Scientist: This antibody Fv covers a helical surface of a MarR family transcriptional regulator from Pseudomonadota, where alanines and a methionine lie among charged side chains.

The target is MDQFQQNSAGYLANHMARLFAAGLARRIQPLGLAPAQFMVLLELWHDDGRTQADLTAALDVEQATMANTLKRMERDGLIRREPSEEDRRARLIHLTDRARALEARAKAAAEMQNAQALAGLEEAERTAFTGLMRRVIANMQRG

The starting Fv is VH: QITLKESGPTLVKPTQTLTLTCTFSGFNMGTDFVFISWIRQPPGKALEWLALIFPFGETLNNPSLKSRLTVTKDTSKNQVVLTMTNMDPVDTATYYCARTTQGLTIDYWGQGTLVTVSS VL: DIQMTQSPSSLSTSVGDRVTITCRASQGVEKYVAWYQQKPGKAPKLLIYEASNLQSGVASRFSGSGSGTDFTFTISSLQPEDVATYFCQQDYVGPWTFGQGTKLEIK

The two are predicted to dock like this:
């Protein structure tokens, strides 16, 4: 029994992240989605017409990783790229009709994953948990 | 036994805000992984989907009514509340709340409540 | 918005007959169509989801088929208790839209 692992926020967060990702992947696979694509779709469903740089910053991933994800999403018919009217050399990433049609079912799958993961927690505990996670993320983004 | 029941005013004047409460029993949104939808049916017309609320409070609203609709939940009371602003006679309809599965299928409906909007 | 066009608008037939109702979507909805039964003064009841899946507790005489834009709902042998209005609905892309309904009566 390793007390460091049990009391380390970083260790627990990494373990939890792997379990969340695996659970999400199983639930969205029937929709033809991988977890990385779902994270991009969440950003675009909220605010469509973003650059790769915008998405990279929003999701805290490397440019090469984002480029590969977007390439696959374009091939899979989830996004299209259009020139920006403000900067013709910039490309804006927009949802396709297929991607817009996935929003409700993909979000339902993610909600189900989160409900299963947080099973047995009271509503106040769930709210506190997500609030604390947001605060930690903000702390890490400032550093 | 799964039940849903709509409650609220049956008569509303134009420009007023409608508030309807859906009280449900026989299931829990979070533990059973189900959602609540609001649907309405104007007299002699097709059903119209209004909104859906997830167990953690996120909502999807019909875009044509988005600025007028608010859906909230009170998990401790097994209640979901629809608020619709600036009512007009064309909003006269029977209003239903309904249980919606994770596949977005509406599997149980309330009995409905007729809301009439007139001066 | 996706329009769901139902046909026929009304139908009168005999107990034991096969009943067929069609629904056409104005654009592709894959398999995401549900069918509901509504009796006068009652709430709708789900019969079929995802085009062809029978809801739990629903009689096996009800069935559905189709994908894309053309969908069919069938009652293999009409029973007296099947007198109702039937609606199709797409749940592919919001707003989720319904057909105007088919009123089924017995001769």
């Amino acid at each position: 029994m390793d007390q460091f692992q049990q009391n380390s926020a970083g260790y627990l967060a990494n373990h939890m992240a792997r379990l969340f990702a695996a659970g999400l992947a199983r639930r969205i696979q029937p929709l033809g989605l991988a977890p990385a694509q779902f994270m991009v779709l969440l950003e675009l469903w909220h605010d469509d017409g973003r650059t790769q740089a915008d998405l990279t910053a929003a999701l805290d991933v490397e440019q090469a990783t984002m480029a590969n994800t977007l390439k696959r999403m374009e091939r899979d018919g989830l996004i299209r790229r259009e020139p920006s009217e403000e900067d013709r050399r910039a490309r804006l990433i927009h949802l396709t009709d297929r991607a817009r049609a996935l929003e409700a079912r993909a979000k339902a799958a993610a909600e189900m994953q989160n409900a299963q993961a947080l099973a047995g927690l009271e509503e106040a505990e769930r709210t506190a948990f997500t609030g604390l996670m947001r605060r930690v993320i903000a702390n890490m983004q400032r550093g | 036994q799964i039940t849903l029941k709509e409650s609220g005013p049956t008569l509303v004047k134009p420009t007023q805000t409608l508030t309807l409460t859906c009280t449900f029993s026989g299931f829990n949104m979070g533990t059973d992984f189900v959602f609540i939808s609001w649907i309405r049916q104007p007299p002699g017309k097709a059903l119209e989907w209004l909104a859906l609320i997830f167990p953690f409070g996120e909502t999807l609203n019909n875009p044509s009514l988005k600025s007028r609709l608010t859906v909230t939940k009170d998990t401790s009371k097994n209640q979901v509340v629809l608020t619709m602003t600036n009512m007009d006679p064309v909003d006269t309809a029977t209003y239903y709340c309904a249980r919606t599965t994770q596949g977005l299928t509406i599997d149980y409906w309330g009995q409905g409540t007729l809301v009439t909007v007139s001066s | 918005d996706i329009q769901m066009t139902q046909s026929p608008s009304s139908l009168s037939t005999s107990v034991g007959d096969r009943v067929t109702i069609t629904c056409r979507a104005s654009q592709g909805v894959e398999k995401y169509v549900a069918w509901y039964q509504q009796k006068p003064g009652k709430a709708p009841k789900l019969l079929i989801y995802e085009a062809s899946n029978l809801q739990s507790g629903v009689a096996s005489r009800f069935s559905g088929s189709g994908s894309g834009t053309d969908f069919t709902f069938t009652i293999s042998s009409l029973q007296p208790e099947d007198v109702a209005t039937y609606f199709c609905q797409q749940d592919y892309v919001g707003p989720w839209t319904f057909g105007q309904g088919t009123k089924l009566e017995i001769k």

Colleague: All structures and binding outcomes here are computed predictions, not measurements. Numbering is sequential along each chain. Binder residues carry VH or VL, and the rest are the target's.

Scientist: What does the first round, VL G94->T in CDR-L3, do?

Colleague: The glycine has no stable contact. Predicted affinity is much higher with threonine, so this becomes the baseline, the best design so far, on which further changes are made. The threonine only grazes E103 and A104, and VL W96 leaves A104, so the contacts hardly explain the gain.

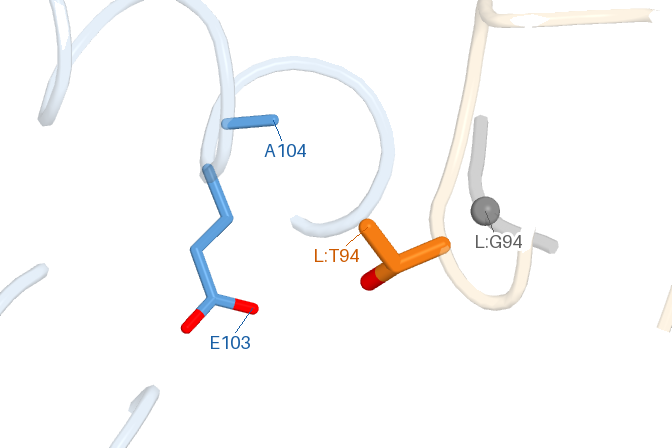
VL G94->T near E103 and A104, with the old side chain gray, the new one orange and target residues blue. In every panel, a dashed line is a polar contact in that particular model; the discussion ignores those that don't recur across predictions.

Scientist: And VH F33->G, in CDR-H1?

Colleague: The ring rests on A115. Without it, predicted affinity is higher, and the change is kept. Glycine just brushes M112, while VH P55 gains contact with E111 and VH E58 with K107. Removing bulk may let CDR-H2 settle closer.

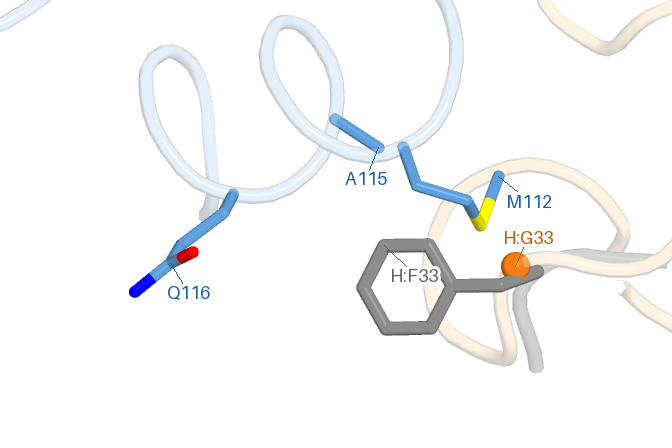
VH F33->G beside M112, A115 and Q116.

Scientist: What about VH L104->T with VL T94->Y?

Colleague: The CDR-H3 leucine lies against A104 and R105, and VL T94 skims A104. The pair has much lower predicted affinity and is dropped. VH T104 still meets A104 and hydrogen-bonds to R105, while VL Y94 grazes E103. Losing nonpolar contact along R105 may hurt, but either change could be responsible.

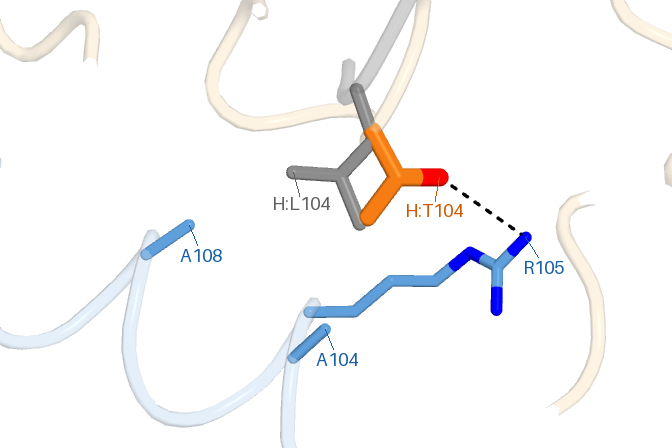
VH L104->T beside A104, R105 and A108.

Scientist: How does VL V93->T fare?

Colleague: This CDR-L3 valine touches A101. Predicted affinity is about the same, so the baseline stays. Threonine keeps that contact, probably because its shape is similar.

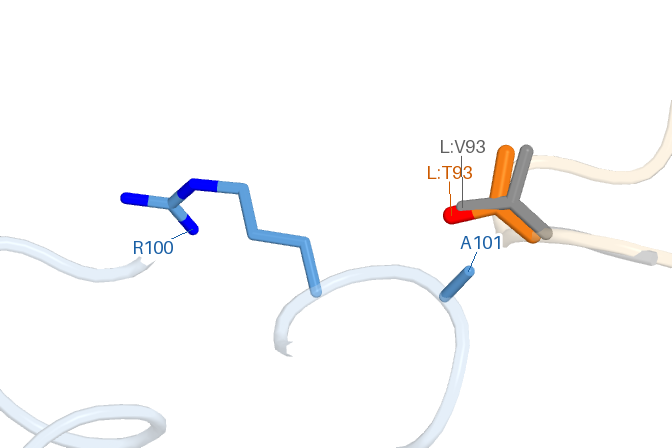
VL V93->T near R100 and A101.

Scientist: And VH F54->Y with VH L104->Y?

Colleague: The CDR-H2 phenylalanine covers K107, A108 and E111, and the leucine meets A104 and R105. Predicted affinity comes out far lower, so neither is kept. VH Y104 adds A108 and a hydrogen bond to the A104 backbone, but VH Y54 loses A108, and its loop neighbours lose contacts with K107 and E111. The added bulk may displace CDR-H2.

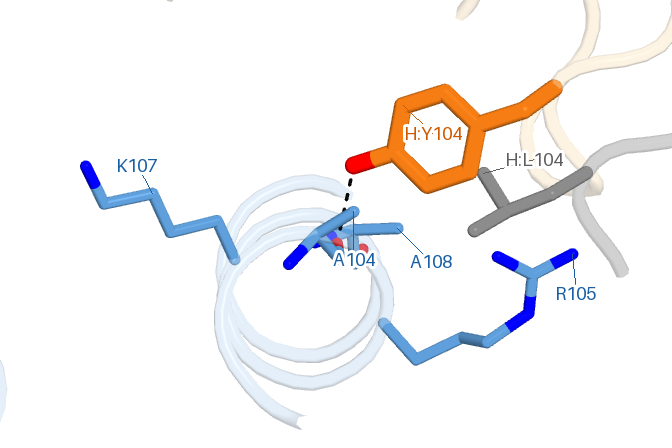
VH L104->Y among A104, R105, K107 and A108.

Scientist: What happens with VH L104->E alone?

Colleague: It replaces the same leucine against A104 and R105. Predicted affinity is far lower, and leucine stays. The model finds no reliable placement, so the new contacts are unknown. Burying a charge is plausibly costly, even near an arginine.

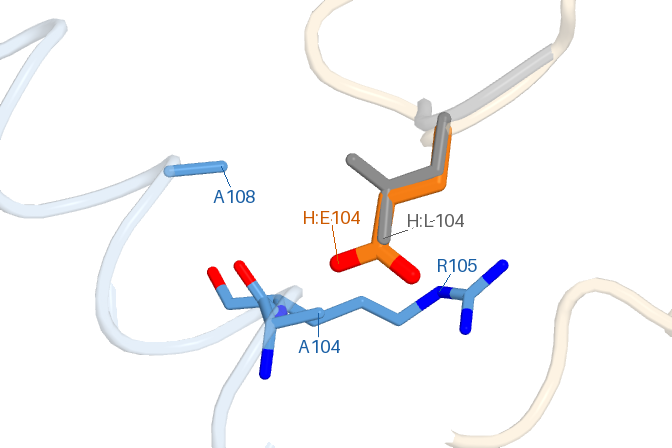
VH L104->E laid onto the baseline's pose, near A104, R105 and A108.

Scientist: What of VH G30->V with VH F54->H?

Colleague: The CDR-H1 glycine brushes A115, and the ring spans K107, A108 and E111. This round gives lower predicted affinity and is set aside. Valine grazes R126, and histidine loses A108. A smaller, more polar ring may cover that alanine poorly, though its effect isn't isolated.

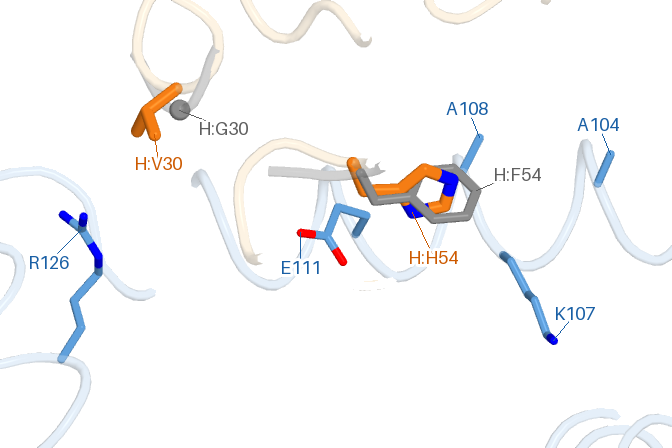
VH F54->H and VH G30->V with K107, A108, E111 and R126.

Scientist: And VH T100->L, in CDR-H3?

Colleague: The threonine makes no lasting contact with the target. Predicted affinity is essentially unchanged, as is the baseline. Leucine makes none either, which probably explains it.

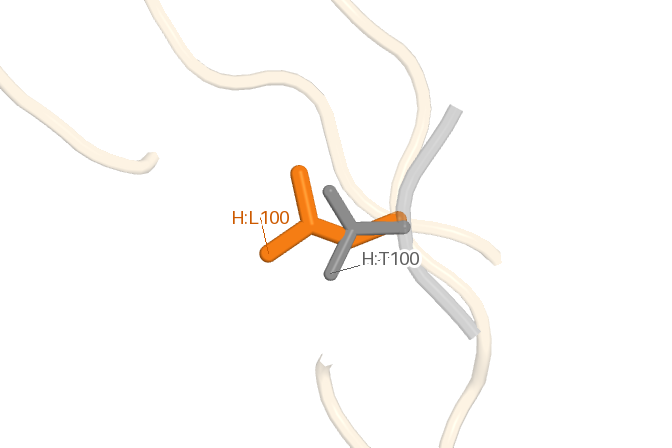
VH T100->L, with no target residue close enough to draw.

Scientist: How about VH G30->I with VH P55->F?

Colleague: The glycine skims A115, and the CDR-H2 proline sits against E111. Predicted affinity is higher, and both changes join the baseline. Isoleucine lightly touches A115 and R126. Phenylalanine covers E111, M112 and A115, with a backbone hydrogen bond to E111. That coverage may outweigh losing VH F56's contact with L118 and VH K73's salt bridge to E123, but the gain belongs to the pair.

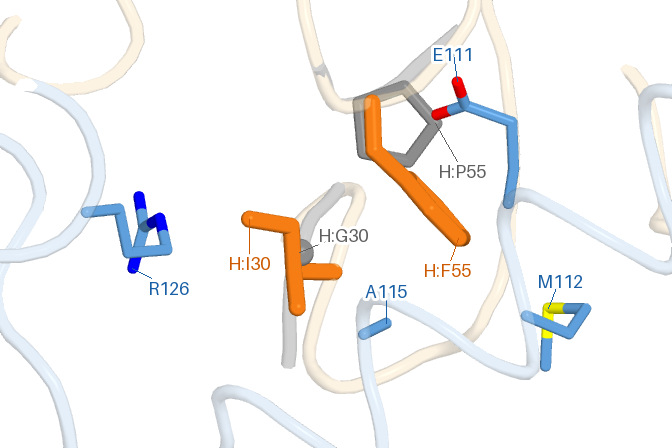
VH P55->F and VH G30->I with E111, M112, A115 and R126.

Scientist: What does VH F55->R do?

Colleague: It replaces the ring over E111, M112 and A115. Predicted affinity is lower, so phenylalanine remains. Arginine forms a salt bridge with E111 but gives up M112 and A115, and the loop's backbone hydrogen bonds to E111 disappear. Charge pairing apparently cannot replace that fit.

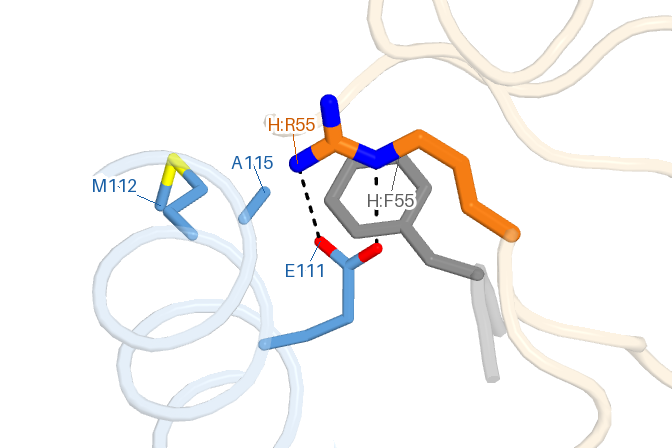
VH F55->R beside E111, M112 and A115.

Scientist: And VH F56->A with VL Y32->A?

Colleague: The CDR-H2 phenylalanine contacts N114 and A115 and has a backbone hydrogen bond to E111. The CDR-L1 tyrosine leans on R105. Together the changes lower predicted affinity and are discarded. VH A56 retains only the backbone bond, VL A32 scarcely reaches R105, and VH G103 loses its hydrogen bond to R105. Either missing ring could account for it.

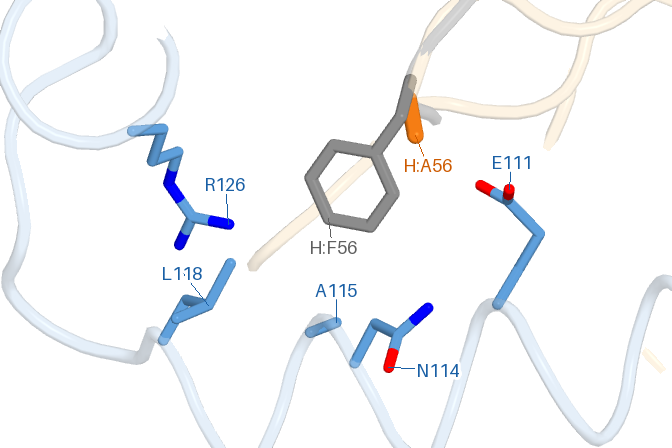
VH F56->A near E111, N114, A115 and L118.

Scientist: What about VH F54->W by itself?

Colleague: The phenylalanine lies across K107, A108 and E111. With tryptophan, predicted affinity is lower, and the baseline holds. The larger ring keeps those contacts and adds A104, but VH E58 loses its salt bridge to K107, perhaps through crowding.

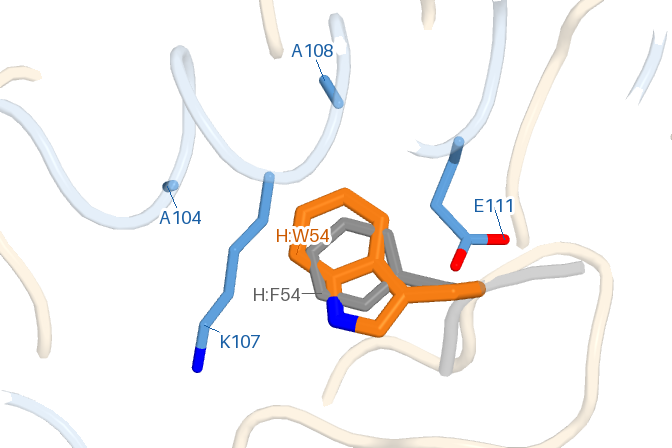
VH F54->W among A104, K107, A108 and E111.

Scientist: And VH F55->N?

Colleague: Again the old ring covers E111, M112 and A115. Predicted affinity ends up lower, so the change is dropped. Asparagine preserves only the backbone hydrogen bond to E111, and VH E58 now sits near that like-charged residue. As with arginine, the lost nonpolar coverage seems to matter.

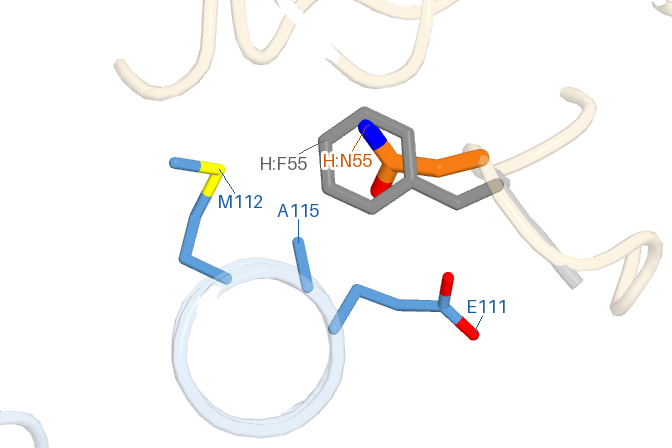
VH F55->N beside E111, M112 and A115.

Scientist: How does VL V93->S compare?

Colleague: In this baseline, valine touches R100 and A101. Predicted affinity hardly moves, and valine stays. Serine keeps only A101, suggesting that the R100 contact contributes little.

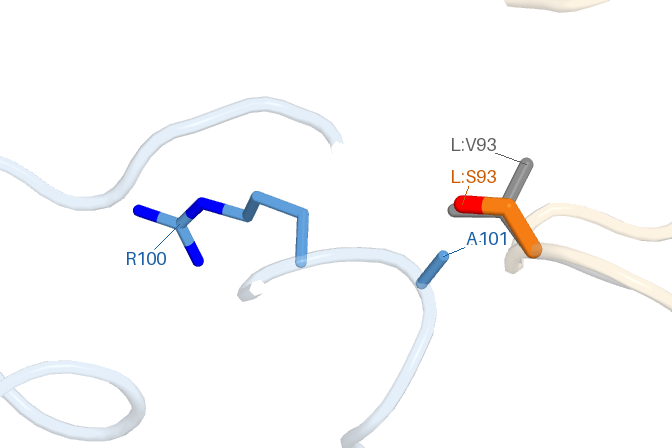
VL V93->S near R100 and A101.

Scientist: And VH Q102->I, in CDR-H3?

Colleague: Glutamine rests against M112. Predicted affinity stays about level, so the change isn't adopted. Isoleucine meets M112 too, and apparently either side chain serves.

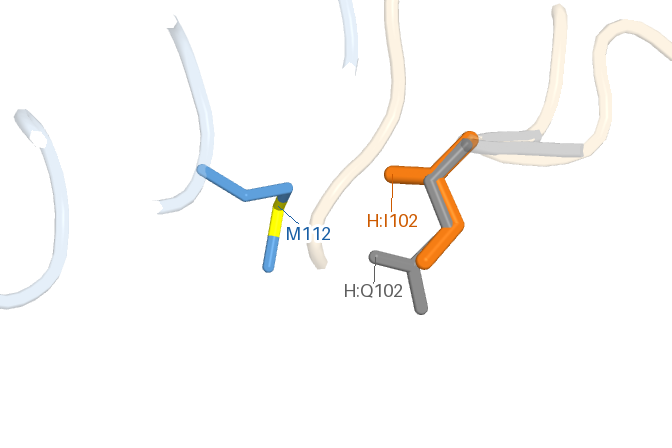
VH Q102->I beside M112.

Scientist: What about VH E58->K with VH L104->W?

Colleague: The CDR-H2 glutamate forms a salt bridge with K107, and the leucine contacts A104 and R105. Predicted affinity is much lower, and neither is kept. No dependable bound arrangement emerges. Repulsion from K107 and an oversized tryptophan are both plausible, but can't be separated.

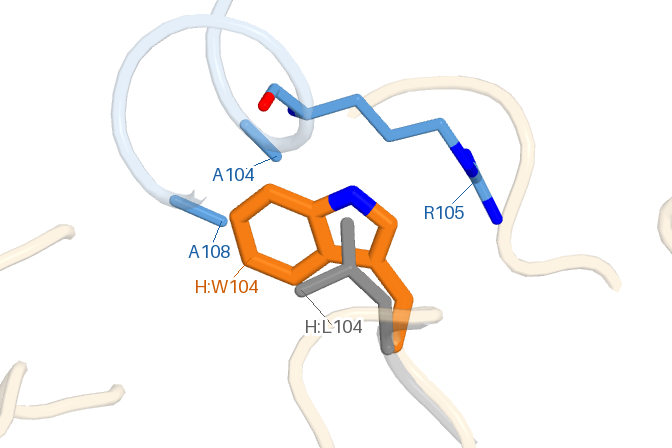
VH L104->W laid onto the baseline's pose, near A104, R105 and A108.

Scientist: And VH F35->W with VL Y92->I?

Colleague: The CDR-H1 phenylalanine touches A108 and E111, and the CDR-L3 tyrosine touches A101. The result is lower predicted affinity, leaving the baseline in place. Both replacements keep those contacts, and tryptophan adds M112, but VH F55 shifts from covering E111, M112 and A115 to touching R126. Tryptophan may push it aside, though the isoleucine could also contribute.

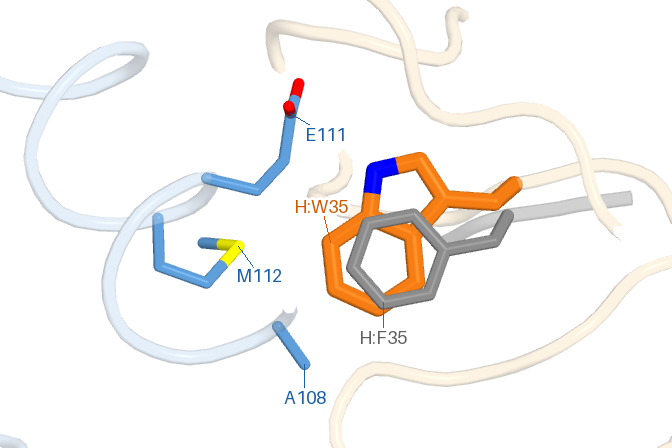
VH F35->W beside A108, E111 and M112.

Scientist: Which design is best overall?

Colleague: The one from round nine, carrying VL G94->T, VH F33->G, VH G30->I and VH P55->F. Its predicted affinity is much higher than the start's, and its interface is modelled with confidence.

Its sequence is VH: QITLKESGPTLVKPTQTLTLTCTFSGFNMITDGVFISWIRQPPGKALEWLALIFFFGETLNNPSLKSRLTVTKDTSKNQVVLTMTNMDPVDTATYYCARTTQGLTIDYWGQGTLVTVSS VL: DIQMTQSPSSLSTSVGDRVTITCRASQGVEKYVAWYQQKPGKAPKLLIYEASNLQSGVASRFSGSGSGTDFTFTISSLQPEDVATYFCQQDYVTPWTFGQGTKLEIK

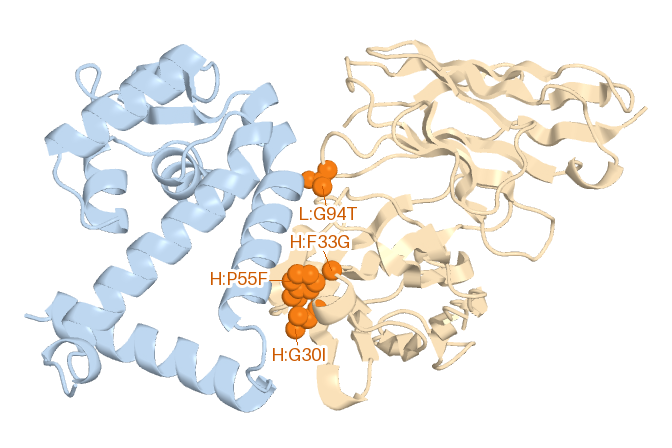
The whole final complex, with the target pale blue, the binder pale orange and side chains that differ from the start as orange spheres.

Scientist: So what does this target want from a binder?

Colleague: The predictions favor nonpolar side chains sized to cover the helix from A104 to A115. Phenylalanines at VH 35, 54, 55 and 56 surround A108, E111, M112 and A115, backed by CDR-H2 backbone hydrogen bonds to E111. Leucine at VH 104 fits against A104 and R105, and every variant replacing it fares far worse, though only glutamate appears alone. Acidic VH E58 and VL D91 pair with K107 and R105 respectively.

They also favor threonine over glycine at VL 94 and glycine over phenylalanine at VH 33, while VL 93, VH 100 and VH 102 tolerate the changes tried. They argue against a negative charge at VH 104, polar replacements at VH 55, and larger rings that add a contact while disturbing their neighbours.